# Fitting an antibody around a tryptophan on NADH-quinone oxidoreductase

A tryptophan stands out from a helix of the target, NADH-quinone oxidoreductase from Acidobacteriota, with a glutamate one turn along and a largely hydrophobic loop nearby. The binder is an antibody Fv set against this surface.

Target sequence: MTAVDRFPVEPRFELNYHLLSIPHRARLRLKVRVGGSDPVVDSLNAVWPAANWHEREIFDLFGVRFEGHPDLRRILMPEDWEGHPLRKDYPVEGFR

Starting binder: VH: QVQLQQSGSELVRPGASVKLSCKASGYTFTDYYIHWVKQRPGQGLEWIGTIRPRYGFPYYDEKFKNKATLTVDTSSSTAFMQLSSLTSEDSAVYFCTRLSFDDYVGLSLDYWGQGTLVTVSA VL: QAVVTQESALTTSPGETVTLTCRSSTGAVTDRNYANWVQEKPDHFFTGLIGDTNNRIPGVPARFSGSLIGHKAALTITGAQTEDESVYFCALYHSPRFVFGGGTKLTVL

This is the structural model for those sequences.
Amino acid sequence: MTAVDRFPVEPRFELNYHLLSIPHRARLRLKVRVGGSDPVVDSLNAVWPAANWHEREIFDLFGVRFEGHPDLRRILMPEDWEGHPLRKDYPVEGFR
Amino acid sequence: QVQLQQSGSELVRPGASVKLSCKASGYTFTDYYIHWVKQRPGQGLEWIGTIRPRYGFPYYDEKFKNKATLTVDTSSSTAFMQLSSLTSEDSAVYFCTRLSFDDYVGLSLDYWGQGTLVTVSA
Amino acid sequence: QAVVTQESALTTSPGETVTLTCRSSTGAVTDRNYANWVQEKPDHFFTGLIGDTNNRIPGVPARFSGSLIGHKAALTITGAQTEDESVYFCALYHSPRFVFGGGTKLTVL
Repeated sequence: MTAVDRFPVEPRFELNYHLLSIPHRARLRLKVRVGGSDPVVDSLNAVWPAANWHEREIFDLFGVRFEGHPDLRRILMPEDWEGHPLRKDYPVEGFR
Repeated sequence: QVQLQQSGSELVRPGASVKLSCKASGYTFTDYYIHWVKQRPGQGLEWIGTIRPRYGFPYYDEKFKNKATLTVDTSSSTAFMQLSSLTSEDSAVYFCTRLSFDDYVGLSLDYWGQGTLVTVSA
Repeated sequence: QAVVTQESALTTSPGETVTLTCRSSTGAVTDRNYANWVQEKPDHFFTGLIGDTNNRIPGVPARFSGSLIGHKAALTITGAQTEDESVYFCALYHSPRFVFGGGTKLTVL
């Protein structure tokens, strides 16, 4: 699971889900577009537990929220870090 | 077989720069963070910084932000650390290690490179 | 800055159970520190043992276990073997960095 910031294009965020069916020897890529003004989607944690950590990474670095995630908090940046460093409009020098 | 193969020993003069490499194999390089760690003789381990190859976004400990530069080449599955303005304090063994974070093992430094000895000598 | 403290040395015997501890200067060690244990064998040979407090890394012998005891992270070796004589580092996660302890030299006599 990965994310792209398409700023200034709307819908701003693109989430890429990479699914593998071993029994069927098949691969599926799902693309979900999310608006920039209130970037939120439903969490897949309840049906795809592997998504848990990837959703936390995307929340931390891009600021997309995942409703229903059991523990959606920063994991890769310092807890007191201001903003989301992989957003294209993030200041070059950061907020700190 | 997950493997992190580091470049060979370096003997360098003060003020020079050196670029260390860490070649990954046996897994999807872009799916895991690479962390760098310093060990001086008789001293413990110091965390230098991290990079996710997929995003190319490095983060450094404050002590190393003007010393180390982390980069990746995803086509060769290789992480790099450049050390600049070398002094005797930079003489150490430098390790790369892989950070796994998934539902099975959580946050784990699971595989380590063999280390690269850097000796800074006048 | 957090300081992570381990016993400098411990001695055990083959077949005994030994526990190494890992304390933080900033307070109690919790599951949010994702405690890691790493073994250093001679000639700078590092291997991961435990991640995320108590998750045994694949291929690590079952005698190694991780836990939280009191306000510390702990590595327990149940039935120590002579090959377990090594230096053991704990690392506590303070995102995005790991803070390493000074290492515990374990002697198995």

Every structure and outcome here is computed rather than measured, with each effect judged from how a predicted interface is rated.

Binder residues carry H: for the heavy chain or L: for the light chain, numbered sequentially along each. Target residues, such as that tryptophan, W53, and glutamate, E57, have no prefix. Each variant is built on and compared with the baseline, the best design so far.

## 1. H:L99D

Q: Would H:L99D make the binder hold the target more firmly?

A: No, it is predicted to hold far less firmly, so the baseline stays. H:L99, in CDR-H3, has no steady contact with the target, yet with aspartate there the complex cannot be modelled with confidence. The contacts do not explain this. One possibility is that the charge unsettles the loop's base.

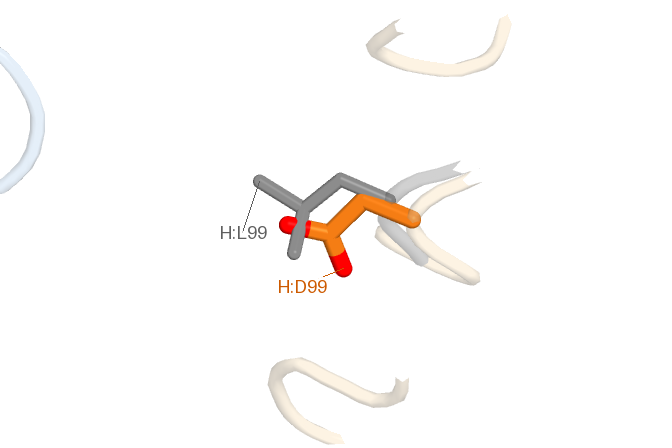
H:L99D has no target residue near enough to draw; close-ups show old side chains in gray, new ones in orange and target residues in blue. These views use one predicted model apiece and draw its polar contacts as dashes; the text goes by what most predictions agree on, which may be fewer bonds.

## 2. L:S95I

Q: Would L:S95I count as an affinity-maturing mutation?

A: No, predicted affinity stays about flat, and serine is kept. In CDR-L3, L:S95 hydrogen-bonds to the backbone of M77. Isoleucine gives up that bond and lies along the target loop from R74 to P78, while H:F101 gains contact with E57 and H:D103 with A50. The added packing may simply offset the lost bond.

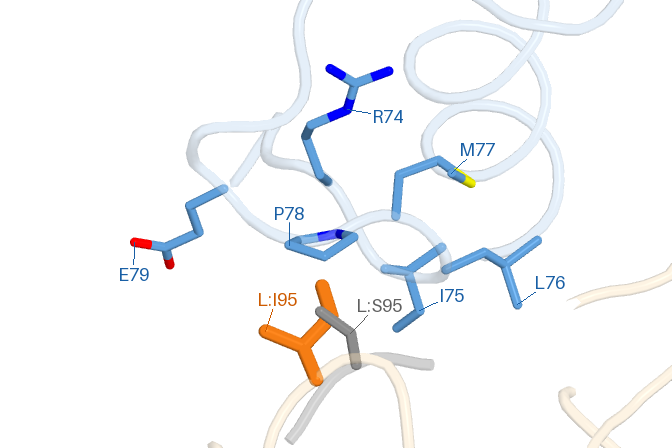
L:S95I beside the target stretch from R74 to E79.

## 3. H:F101Y, L:Y34R and L:Y93F

Q: Consider H:F101Y, L:Y34R and L:Y93F together. Do they raise, lower or preserve binding?

A: They lower predicted binding sharply and are dropped. In the baseline, H:F101 rests against W53. L:Y34, in CDR-L1, touches W53 and I75 and hydrogen-bonds to R56 and R73, while L:Y93 meets I75 and bonds to its backbone. The variant has no reliable placement. An arginine facing target arginines is a plausible cause, but the mutations cannot be separated.

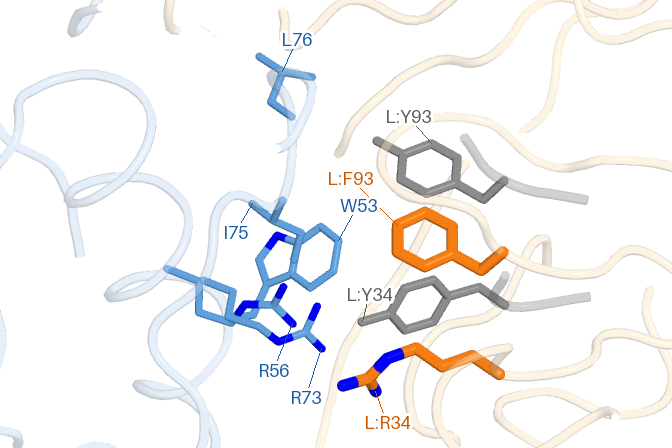
L:Y34R and L:Y93F with W53, R56, R73, I75 and L76.

## 4. H:G106R

Q: Is binding preserved in the H:G106R variant?

A: Yes, predicted binding is essentially preserved, and the baseline is unchanged. H:G106, in CDR-H3, only grazes W53, whereas arginine lies against it. H:D103 picks up A50 and L:P96 picks up L76, but L:Y34 loses I75. There seems to be room for a long side chain here, with no clear reward.

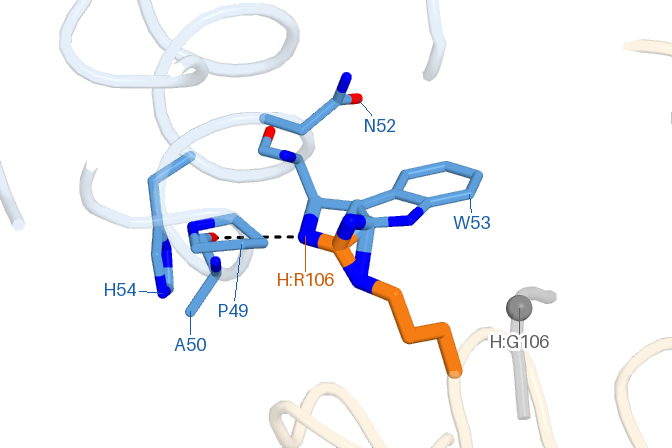
H:G106R near P49, A50, W53 and H54.

## 5. H:R52H, H:Y59I and H:L107W

Q: Could H:R52H, H:Y59I and H:L107W together boost binding?

A: Yes, predicted binding improves, and this variant becomes the baseline. In CDR-H2, histidine replaces the H:R52 salt bridge to E57 with a hydrogen bond. H:I59 sits against L76 and M77, where tyrosine reached M77, P78 and W81. In CDR-H3, H:W107 covers W53 and I75 as leucine did, but with a broader side chain.

Elsewhere, H:F57 gains L61 and H:F101 gains H54, while L:S95 loses its backbone bond. A better hydrophobic fit could explain the gain, though no single mutation can claim it.

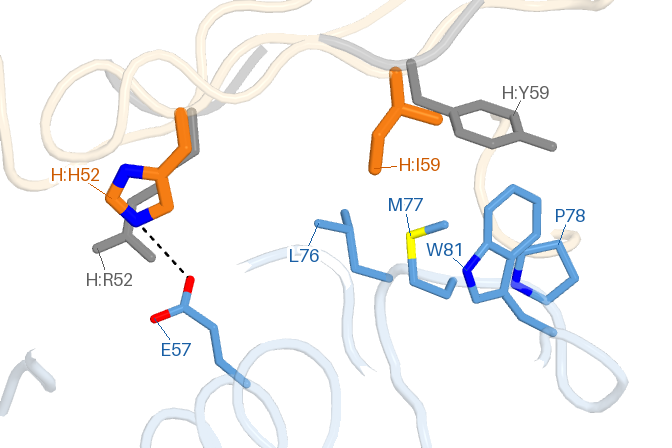
H:Y59I and H:R52H with E57, L76, M77, P78 and W81.

## 6. L:P96G

Q: Would the binder grip the target more tightly with L:P96G?

A: No, the modelled grip is weaker, so proline stays. L:P96, in CDR-L3, nestles against P78, while glycine merely brushes I75 and L76. Removing the ring takes away a nonpolar contact and probably loosens the binder's loop.

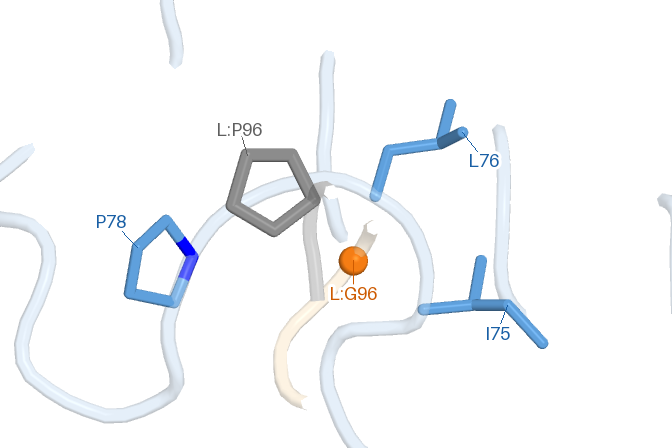
L:P96G near I75, L76 and P78.

## 7. H:F57E and L:S95V

Q: Would H:F57E with L:S95V mature affinity?

A: No, predicted affinity erodes badly, and neither is kept. H:F57, in CDR-H2, sits among L61, M77, P85 and L86, whereas L:S95 now only skims I75 through P78. No dependable complex emerges for the pair. Since isoleucine was tolerated at L:S95 earlier, the likelier culprit is glutamate, whose charge would be costly to bury in that hydrophobic patch.

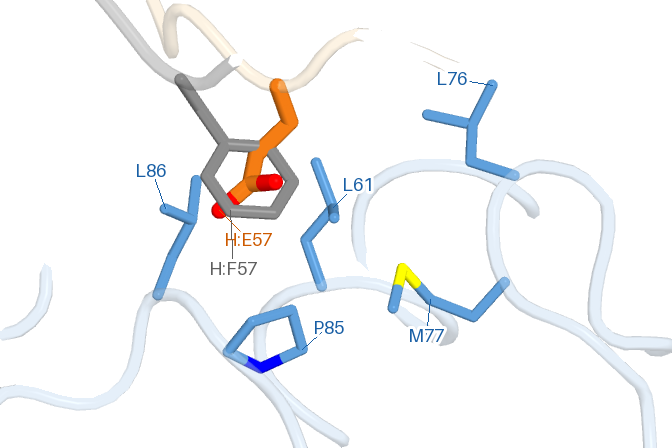
H:F57E among L61, L76, M77, P85 and L86.

## 8. H:Y33D, H:F101H and L:Y34D

Q: Consider H:Y33D, H:F101H and L:Y34D. Does binding rise, fall or hold?

A: Predicted binding falls steeply, and the baseline stands. H:Y33, in CDR-H1, hydrogen-bonds to E57 and leans on E57 and L76. H:F101 contacts W53, H54 and E57, and L:Y34 touches W53 and bonds to R56. With all of them replaced, the binder's position becomes uncertain. Lost aromatic surface could be responsible, as could repulsion between H:D33 and E57.

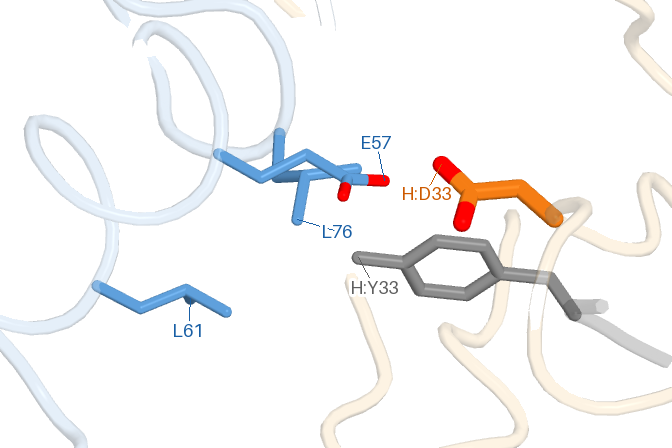
H:Y33D with E57, L61 and L76.

## 9. H:F101Y and L:Y34R

Q: Does binding survive H:F101Y combined with L:Y34R?

A: No, it is predicted to be greatly reduced, and both are discarded. As in variant 3, there is no trustworthy model of the complex, this time with L:Y93 intact. H:Y101 adds a hydroxyl to the ring that meets W53, H54 and E57. L:R34 puts a positive charge where tyrosine touched W53 and bonded to R56. Either could be at fault.

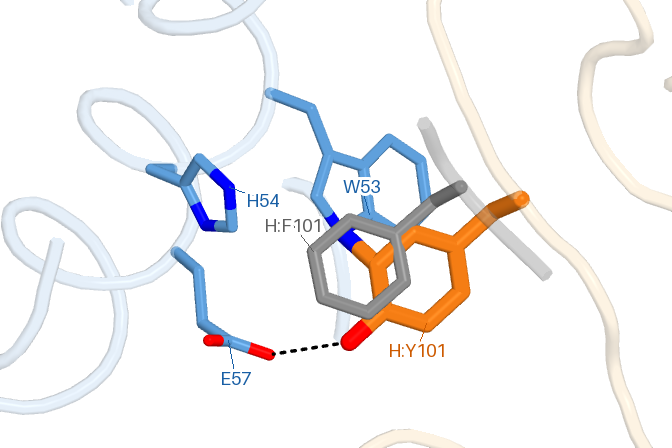
H:F101Y with W53, H54 and E57.

## 10. L:R32F

Q: Could L:R32F strengthen binding?

A: No, predicted binding weakens greatly, so arginine remains. L:R32, in CDR-L1, lies against the like-charged R73, but in this baseline it also forms a salt bridge with D71. Phenylalanine removes the repulsion and the bridge alike, and the binder can no longer be placed convincingly. This charged corner appears to suit arginine better than a nonpolar ring.

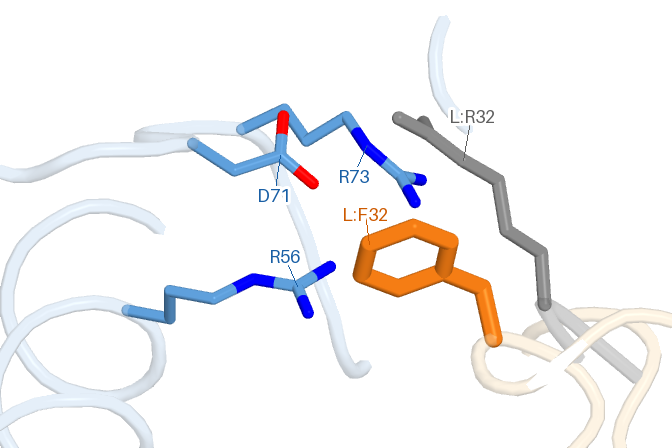
L:R32F near R56, D71 and R73.

## 11. H:Y55M and H:D103Y

Q: With H:Y55M and H:D103Y, would the binder hold on more firmly?

A: No, the computed hold is far weaker, and the pair is set aside. H:Y55, in CDR-H2, hydrogen-bonds to the backbone of A3 and rests on F62 and L86. H:D103, in CDR-H3, touches A50. The variant yields no credible binding arrangement. Methionine cannot replace the hydroxyl's bond, and tyrosine may crowd A50, but their shares of the loss are unknown.

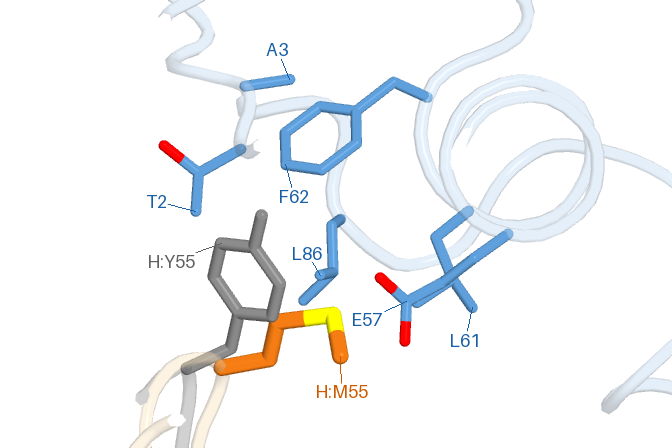
H:Y55M, laid onto the earlier design's pose, with T2, A3, E57, L61, F62 and L86.

## 12. H:H52R and L:N55K

Q: Are H:H52R and L:N55K together an affinity-maturing step?

A: Yes, predicted affinity rises, and both enter the baseline. Returning to arginine restores the salt bridge with E57 in place of histidine's hydrogen bond. Neither asparagine nor lysine at L:55, in CDR-L2, has a lasting target contact. The charge pair is the more obvious explanation, although an indirect contribution from lysine cannot be excluded.

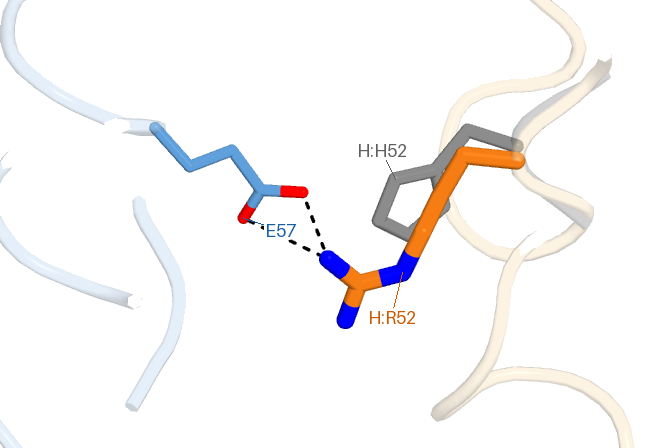
H:H52R facing E57.

## 13. H:W107M

Q: Consider H:W107M. Does it raise, lower or preserve binding?

A: It lowers predicted binding, so tryptophan is retained. H:W107 now spans W53, I75 and L76, and methionine misses L76. Although H:R52 gains packing against E57, H:F101 loses H54, L:Y93 loses its packing against I75, and L:Y34 loses a hydrogen bond it makes to R73 in this baseline. The broad, rigid indole seems both to fill this space and to steady its neighbours.

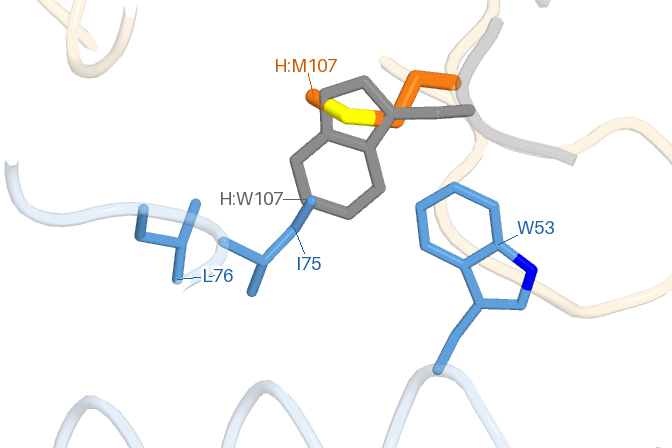
H:W107M with W53, I75 and L76.

## 14. H:Y55L

Q: Is binding maintained in the H:Y55L variant?

A: No, predicted binding is reduced, and tyrosine stays. Leucine still touches L86 but gives up F62 and the hydrogen bond to the A3 backbone. New packing of H:R52 against E57 does not make up for this. Together with variant 11, this suggests that a hydrophobic side chain alone is not enough, and that tyrosine's reach and hydroxyl are useful.

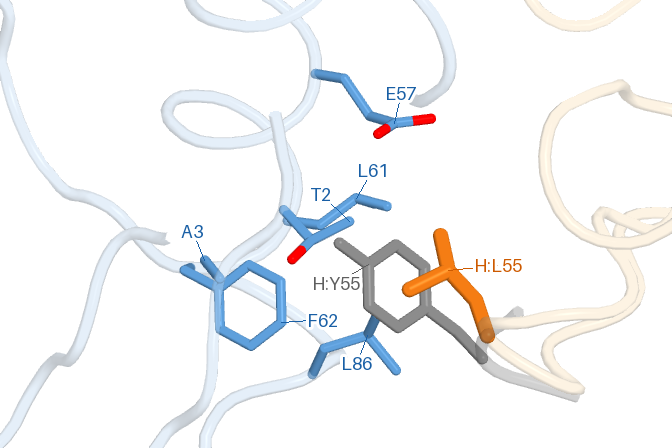
H:Y55L with T2, A3, E57, L61, F62 and L86.

## 15. L:P96M

Q: Could L:P96M boost binding?

A: No, it is expected to reduce binding and is not carried forward. Methionine keeps proline's contact with P78 and adds L76 and M77, and H:R52 again gains packing against E57. However, L:Y34 loses both I75 and its bond to R73. Since glycine also falls short, proline's value probably lies in shaping the loop, which extra contact cannot replace.

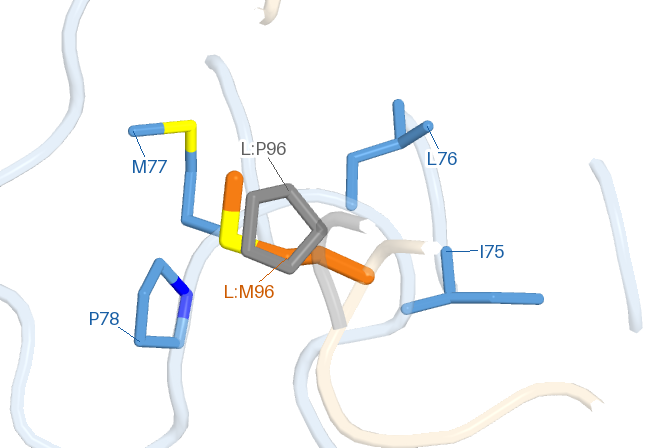
L:P96M along I75, L76, M77 and P78.

## 16. H:R54V

Q: Would H:R54V give the binder a firmer hold?

A: Yes, the predicted hold is firmer, and valine joins the baseline. Both side chains at this CDR-H2 position touch T2, on a target strand. The visible change is next door, where H:Y55 gains contact with T2 and L61. Arginine has no charge partner on the target here, and compact valine may let the tyrosine settle closer.

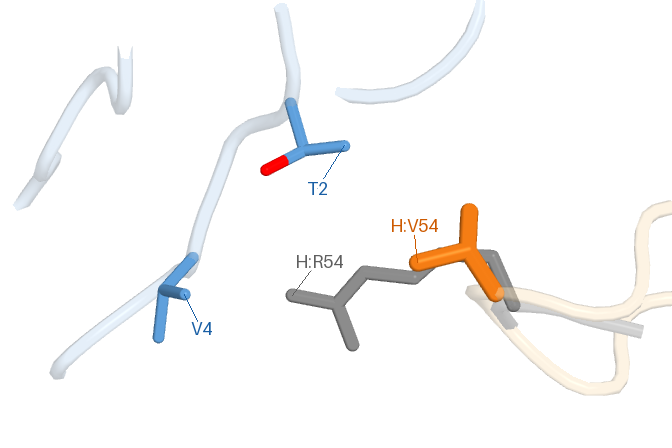
H:R54V beside T2 and V4.

## What this target wants from a binder

Variant 16 is the best design overall and is predicted to bind far better than the start, with a confidently modelled interface. It carries H:R54V, H:Y59I, H:L107W and L:N55K, with H:R52 back as it began.

Final binder: VH: QVQLQQSGSELVRPGASVKLSCKASGYTFTDYYIHWVKQRPGQGLEWIGTIRPVYGFPIYDEKFKNKATLTVDTSSSTAFMQLSSLTSEDSAVYFCTRLSFDDYVGWSLDYWGQGTLVTVSA VL: QAVVTQESALTTSPGETVTLTCRSSTGAVTDRNYANWVQEKPDHFFTGLIGDTNKRIPGVPARFSGSLIGHKAALTITGAQTEDESVYFCALYHSPRFVFGGGTKLTVL

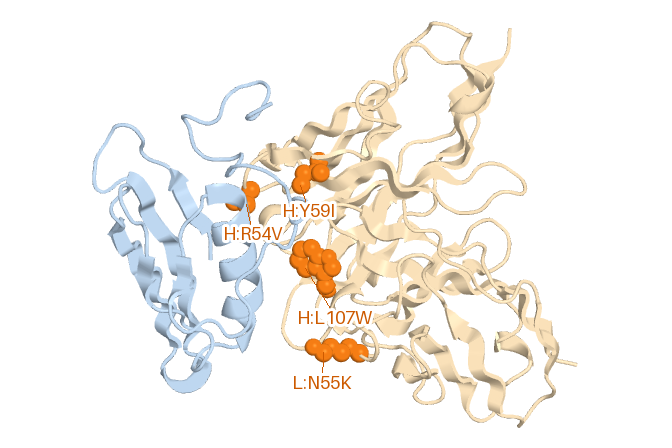
The final complex, with the target in pale blue, the binder in pale orange and side chains that differ from the start as orange spheres.

The predictions favor aromatic cover around W53, supplied by H:F101, L:Y34 and H:W107, the last also reaching I75 and L76. On the patch of L61, M77, P85 and L86, they favor the nonpolar ring of H:F57, with H:I59 nearby. The preference for H:W107 over methionine is tested directly, while the evidence for the others comes from combined mutations.

Polar groups fare best with a specific partner: H:R52 and H:Y33 with E57, L:R32 with D71, L:Y34 with R56 and R73, and H:Y55 with the A3 backbone. Valine suits H:54 better than arginine, and proline suits L:96 better than glycine or methionine.

The predictions argue against putting charge into the hydrophobic patch or at H:L99, stripping out the interface aromatics, or replacing L:R32 with a nonpolar ring. Extra contact alone, as at L:S95 and H:G106, brings no clear predicted gain.